# Substitutions in a nanobody modelled against a 2'-5' RNA ligase family protein

The surface covered by the nanobody consisted mainly of two helical stretches of a 2'-5' RNA ligase family protein from Bacteroidota, together with neighbouring strand and loop residues. It mixed aromatic and small side chains with charged ones. All structures and binding outcomes described here were computed, and none was measured.

Target sequence: MARKRYYIACIPKEPLYNQIFEEQRYLQTAYGLKAMFNSPPHITLHRPFEWEEHKEDVLMQMLGSFKLNAPIDLKLNGYDGFPKRVFYIRVAPCDILNETYFMLRSHVRINLGLTNEFSNAYGFKPHITLAFRDLKPRQYDAIITEFANKVFAATFHVNELSLLKHHTVWTSIYTFGNPNTHSL

Starting nanobody (VHH), 121 residues: QVQLQESGGGLVQAGGSLRLSCAASGRTSANVVMGWFRQAPGKEREFVAAITWIGDFPNYADSVKGRFTISRDNAKNTVYLQMNSLKPEDTAVYYCAAVARYNAPGYQTYWGQGTQVTVSS

Structure prediction before any mutation:
């Protein structure tokens, strides 16, 4: 039985989608970085997990019963990194997003038997990855220096979540959680 | 606005060398990523090489690694492409590019006029 990989994320809408994508294209041109193009721009809410592909409609049905309490407005503010490993756009602290993460974690555990764990040291730390897997330590240092005086400021409106599936790259296959719509 | 002036193209035998130059001028021309793209007849424009102003981090397309070297003179706002061991498949119009960030939106790419490189077999 084929098991496929999935994750759950917030995906920005236009024009923010293209604004973030252009940051990623800049890093490709300047530094040759391209691993981030295996996904759309996103904030991860549920780390990658495996699921039986022939039960994908059960996965979607159970996720479809999850609702955000309200639309969320996230503030994007500048750049940061996990030293030598990841360069990202900062998401300002947001209690509602943290609550959403815990609600989703409980929902997937209870209804799907999935465990969504992050490192105890940092827990859930929302961010928008600009460079990661192919980022070398010396490139990280150069990028941090370059971006030290640069500004990124935007509002990321979240009114739904996306289920992404890995085939060759990650693509959104299902959206859910909109507080203003019924699932069916 | 960034203006780009390319030079150094021409006709060369396979295995030969050419050096392209591109001088940048205009507003905010000092702190831009500079590089080279090329377009062969009937093909899409493709990335060749780029370099930042901050560190010595040249970035190359796989097809030119080991044969081409990009370098930059920040005092002159000029980028160079040393092309060695040229092959007929390197025949293209070579475009200088500069990528600049303005207040909004995002990044702006500026293009030179192009310089023809022809590699005969």

Residues were numbered sequentially along each chain, without an antibody numbering scheme. Each variant was made from the baseline, the best design up to that point, and a substitution was carried forward only if it improved on that baseline.

## A50->S

Predicted binding was greatly weakened by A50->S relative to the baseline. In CDR2, A50 had packed against target T29, whereas the serine variant could not be placed reliably on the target. Serine adds only a hydroxyl, which suggested that this contact tolerated little extra polarity or volume.

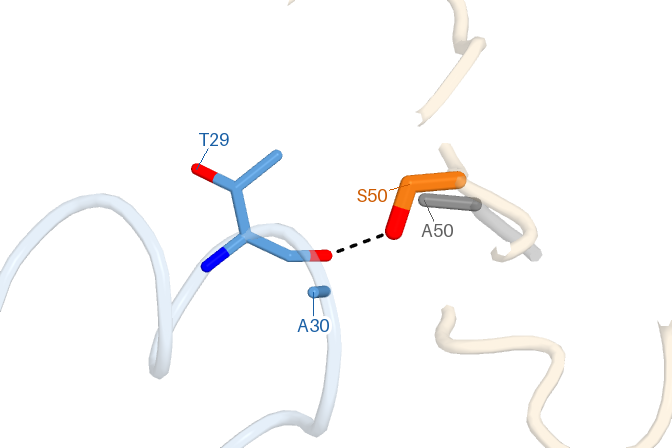
A50->S beside target T29 and A30, with the old side chain in gray, the new one in orange and target residues in blue. These views use one predicted model apiece and draw its polar contacts as dashes; the text follows the consensus of the predictions, so the two can differ.

## V33->W

Modelled affinity after V33->W stood far below that of the baseline. The CDR1 valine had rested on Y26 and A30 of the first target helix, and with tryptophan no dependable complex emerged. The indole was probably too large for a space so close to the helix.

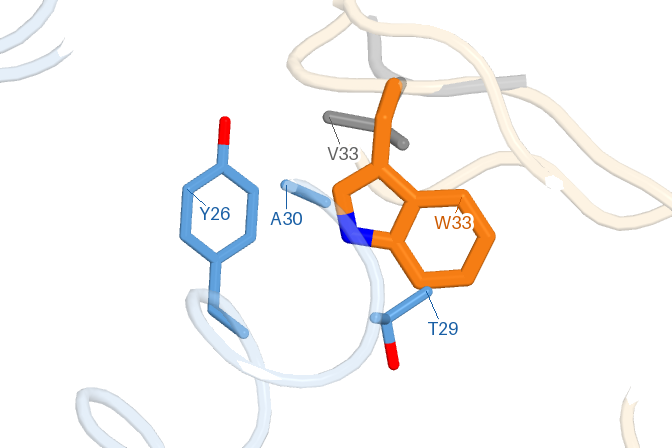
V33->W laid onto the baseline pose, with target Y26, T29 and A30.

## Y107->N

Given Y107->N, the variant was expected to fall short of the baseline. The CDR3 tyrosine had packed against target E22, E23 and Y26 and hydrogen-bonded to E23; asparagine only grazed E22 and Y26. Binder A104 gained contacts with target V151 and F152, and binder P105 with Q19, but these apparently did not make up for the ring and its hydroxyl.

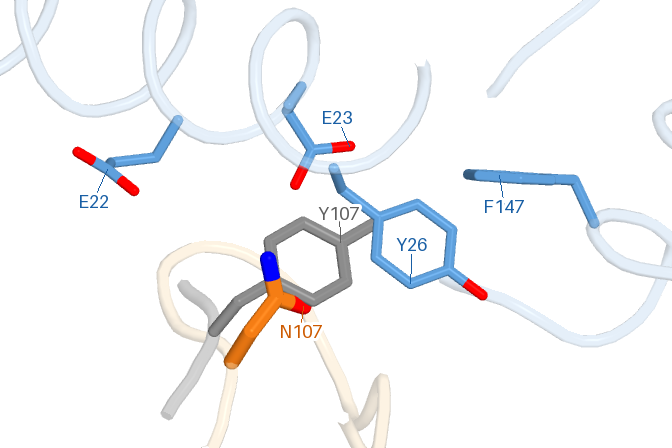
Y107->N with target E22, E23, Y26 and F147.

## A50->R

Introducing A50->R was predicted to make binding much weaker. Alanine's contact with target T29 gave way to an uncertain binding arrangement. A long, charged side chain seemed no better suited than serine to a place that a methyl group had filled.

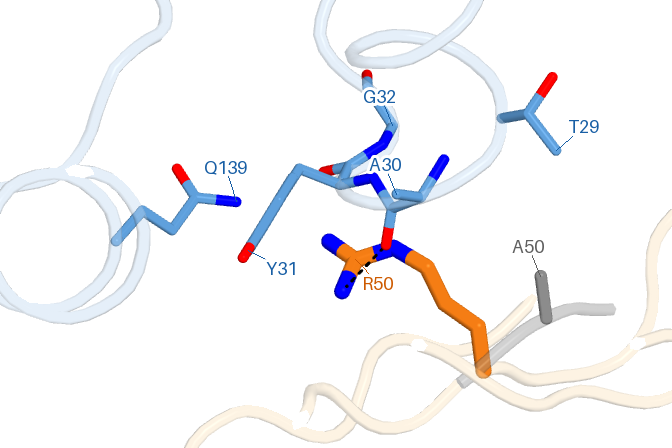
A50->R with target T29, A30, Y31, G32 and Q139.

## F57->E

For F57->E, the prediction was a large loss of binding relative to the baseline. In CDR2, F57 had bridged the target helices by packing on Y31, R138 and A142. The glutamate variant found no credible position. Although a carboxylate might have paired with R138, the site appeared to need the ring's broad nonpolar face.

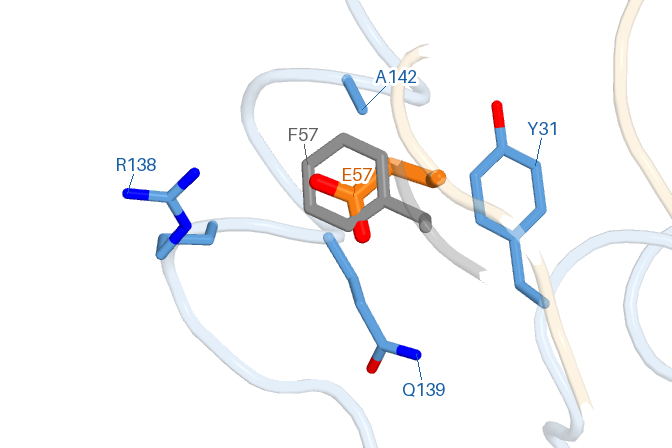
F57->E with target Y31, R138, Q139 and A142.

## N59->S

Computed affinity after N59->S lay far beneath the baseline's. This CDR2 asparagine had hydrogen-bonded to the backbone of target Q28 and T29 and packed against Y31 and G32, where the first helix ends. With serine, the complex was no longer well defined. Helix ends expose backbone carbonyls, which the shorter side chain may have failed to reach.

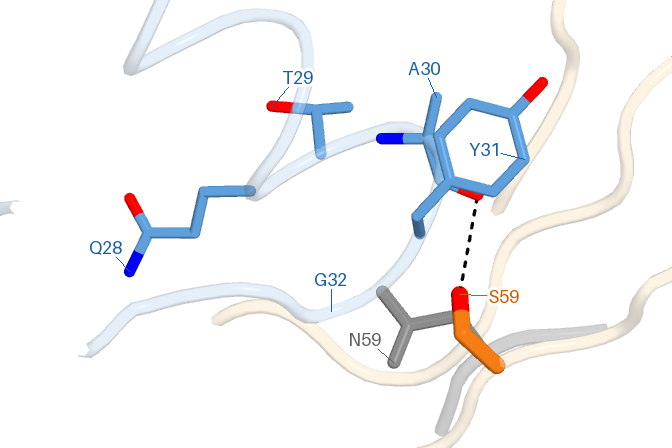
N59->S with target Q28 through G32.

## N59->T

With N59->T, the nanobody was expected to bind far less well than the baseline. No trustworthy placement remained to compare with asparagine's backbone hydrogen bonds. Threonine shares serine's short reach, so the result again suggested that a hydroxyl could not replace the amide.

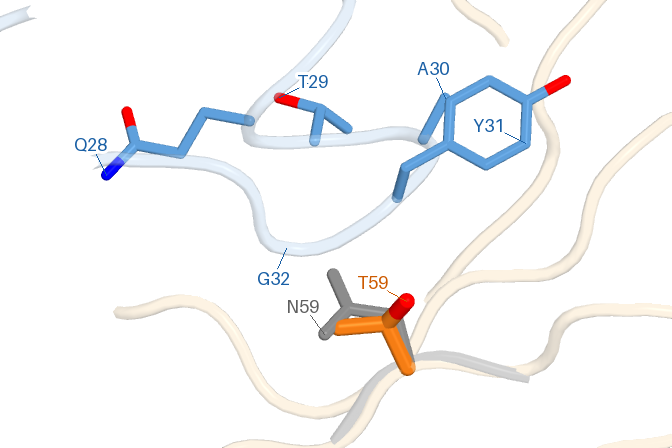
N59->T laid onto the baseline pose, with target Q28 through G32.

## A50->Y

The substitution A50->Y was predicted to loosen binding severely. Where alanine had fitted against target T29, tyrosine left the complex unresolved. Serine, arginine and tyrosine are all larger and more polar than alanine, consistent with a tight, nonpolar site.

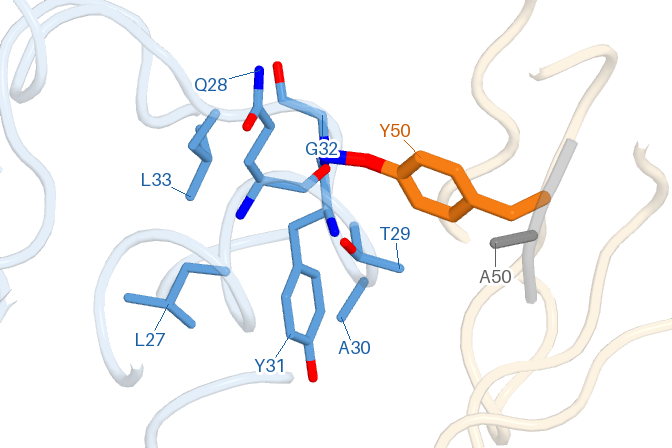
A50->Y with target L27 through L33.

## N59->M

Modelled binding was sharply reduced by N59->M, and the variant did not settle convincingly on the target. Methionine has ample length but cannot donate the hydrogen bonds that asparagine had made to the Q28 and T29 backbone. Together, the replacements implied that both reach and a donor group mattered.

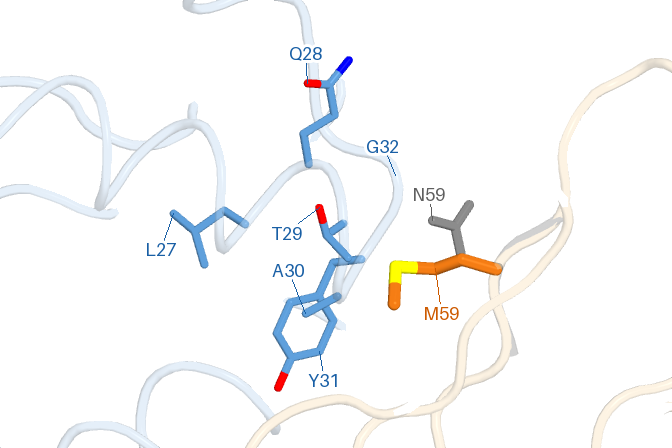
N59->M laid onto the baseline pose, with target L27 through G32.

## P105->G

Predicted affinity after P105->G stood above that of the baseline, and this variant became the new baseline. The CDR3 proline had made no persistent target contact, and glycine only brushed V151, so direct contacts did not explain the gain. Removing proline's backbone constraint may have let the loop sit more comfortably.

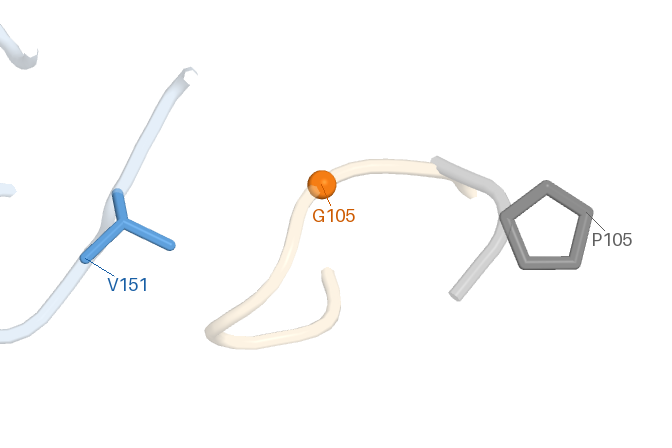
P105->G near target V151, with the old binder laid onto the new pose.

## R101->E

Given R101->E, binding was expected to fall far short of the baseline. In that design, R101 of CDR3 formed a salt bridge with target E23, hydrogen-bonded to Y79 and packed on Y26 and K150. Glutamate yielded no reliable complex, plausibly because it forfeited arginine's polar interactions and brought a negative charge towards E23.

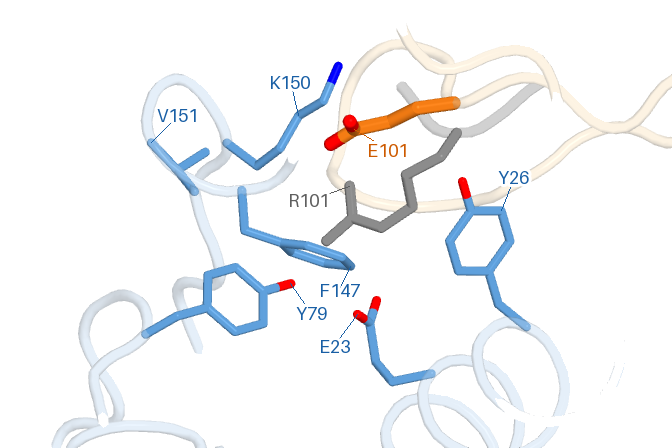
R101->E laid onto the baseline pose, with target E23, Y26, Y79, F147, K150 and V151.

## V33->N

Placing V33->N in the binder was predicted to weaken binding greatly. Valine's packing on target Y26 and A30 was replaced by an indeterminate arrangement. Asparagine is close to valine in size, so the likely cost was burying a polar amide against a ring and a methyl group.

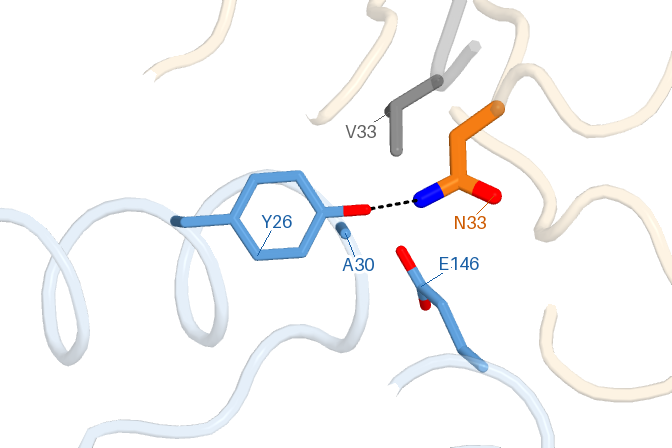
V33->N with target Y26, A30 and E146.

## R101->V

The prediction for R101->V was a steep decline from the baseline, and the variant's position on the target was uncertain. Short, nonpolar valine could not reproduce arginine's links to E23 and Y79. Because it carries no charge, repulsion alone seemed insufficient to explain the losses at this position.

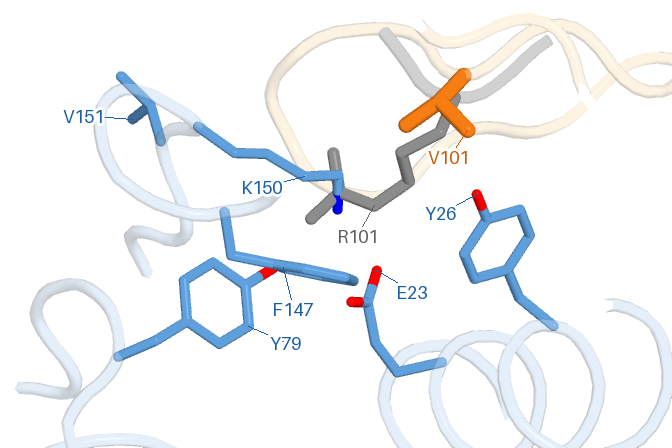
R101->V with target E23, Y26, Y79, F147, K150 and V151.

## R101->Y

Expected affinity after R101->Y was also far below the baseline's, with no well-supported complex. Tyrosine offers packing surface and a hydrogen-bond donor, but cannot form the salt bridge with target E23. The site therefore appeared to favor arginine's combination of length, flexibility and positive charge.

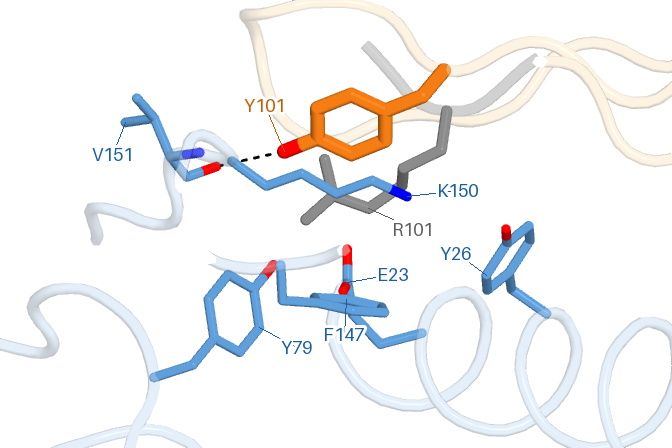
R101->Y with target E23, Y26, Y79, F147, K150 and V151.

## T52->V

With T52->V, the variant was expected to surpass the baseline, and it was carried forward together with G105. In CDR2, threonine had packed on target A30 and Y31; valine kept these contacts and added E146. Exchanging a hydroxyl for a methyl preserves the branched shape and probably suited this largely nonpolar patch.

The surrounding interface also shifted. Binder V32 gained packing on target Y26 and binder A104 on F152, while the G105 backbone hydrogen-bonded to E23. Binder W53 lost its contact with E146, I54 its contact with A142, and N59 its hydrogen bond to the Q28 backbone.

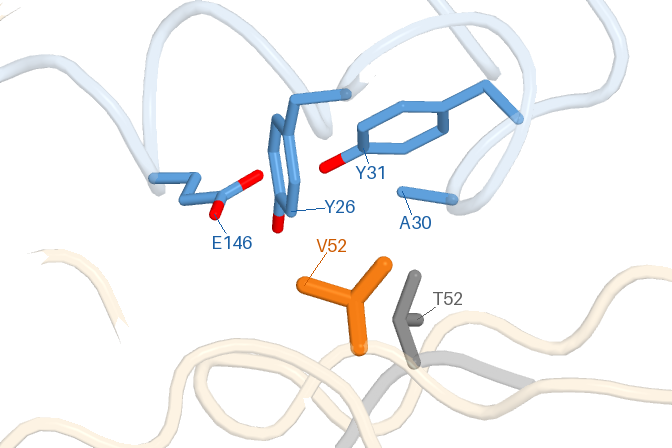
T52->V with target Y26, A30, Y31 and E146.

## V52->P

Making V52->P was predicted to leave binding much weaker. Proline retained target Y31 but lost A30 and E146, and the packing of binder V32 on Y26 and A104 on F152 disappeared. Binder N59 gained contacts with the T29 and A30 backbone and with G32, and R101 was no longer close to the like-charged K150, yet these changes did not compensate. The rigid ring may have distorted CDR2.

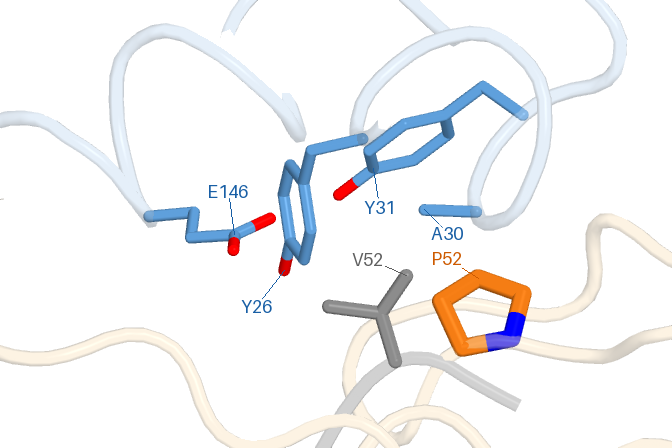
V52->P with target Y26, A30, Y31 and E146.

## V33->A

Predicted binding was essentially unchanged by V33->A, so the baseline kept valine. Alanine made only marginal contact with target Y26 and A30, but binder framework residues gained packing, F37 on T29 and F47 on Y31 and G32, which may have offset the loss. Position 33 thus seemed to tolerate shrinkage better than bulk or polarity.

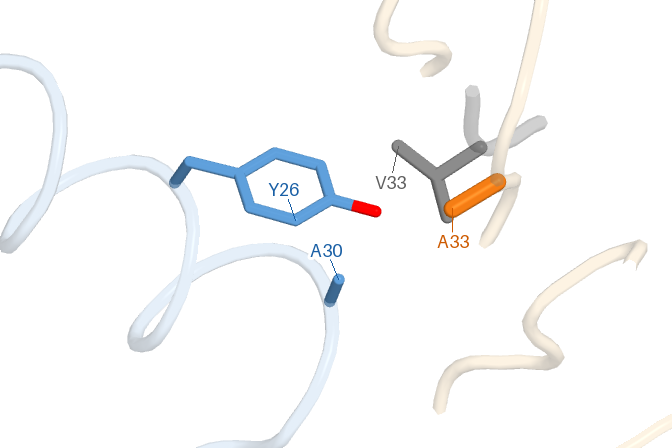
V33->A with target Y26 and A30.

## G55->V

Computed affinity after G55->V exceeded that of the baseline, and the substitution was retained. The CDR2 glycine had no consistent target contact, whereas valine packed against A142, T145 and E146 on the second helix. Binder N59 also gained a hydrogen bond to the T29 backbone. The added side chain probably helped by covering helix surface that glycine could not reach.

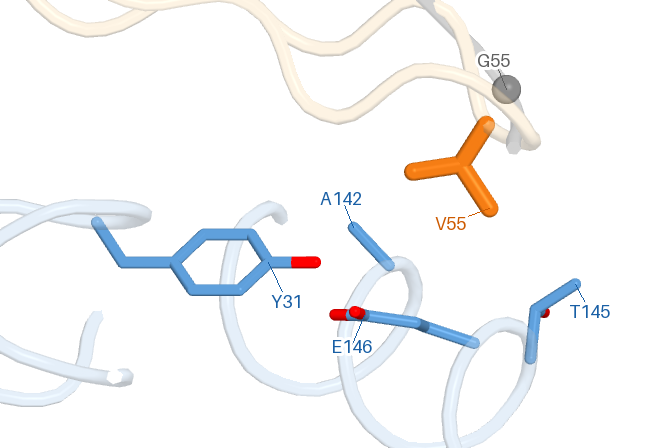
G55->V with target Y31, A142, T145 and E146.

## The final design

The best design combined P105->G, T52->V and G55->V. It was predicted to bind far better than the starting nanobody, and its interface was modelled with confidence.

Final sequence: QVQLQESGGGLVQAGGSLRLSCAASGRTSANVVMGWFRQAPGKEREFVAAIVWIVDFPNYADSVKGRFTISRDNAKNTVYLQMNSLKPEDTAVYYCAAVARYNAGGYQTYWGQGTQVTVSS

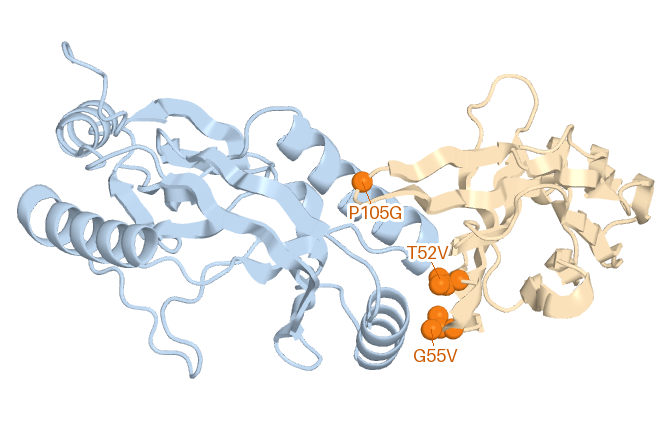
The whole final complex, with the target in pale blue, the binder in pale orange and side chains that differ from the start as orange spheres.

## What the predictions favored at this surface

Around target Y26, T29, A30 and Y31, the predictions favored compact, nonpolar binder side chains: valine or alanine at 33, alanine at 50 and valine at 52. Along the second helix, they favored valine at 55 against A142, T145 and E146, and phenylalanine at 57 reaching from Y31 to R138 and A142.

The polar contacts appeared to require particular side chains. Asparagine at 59 engaged the backbone at the end of the first helix, arginine at 101 linked target E23 and Y79, and tyrosine at 107 combined packing on E22, E23 and Y26 with a hydrogen bond to E23. Glycine was preferred to proline at 105, possibly for its backbone freedom.

The predictions argued against bulk or polarity at 33 and 50, proline at 52, negative charge at 57 or 101, and replacements that gave up the reach or hydrogen bonding of N59, R101 and Y107.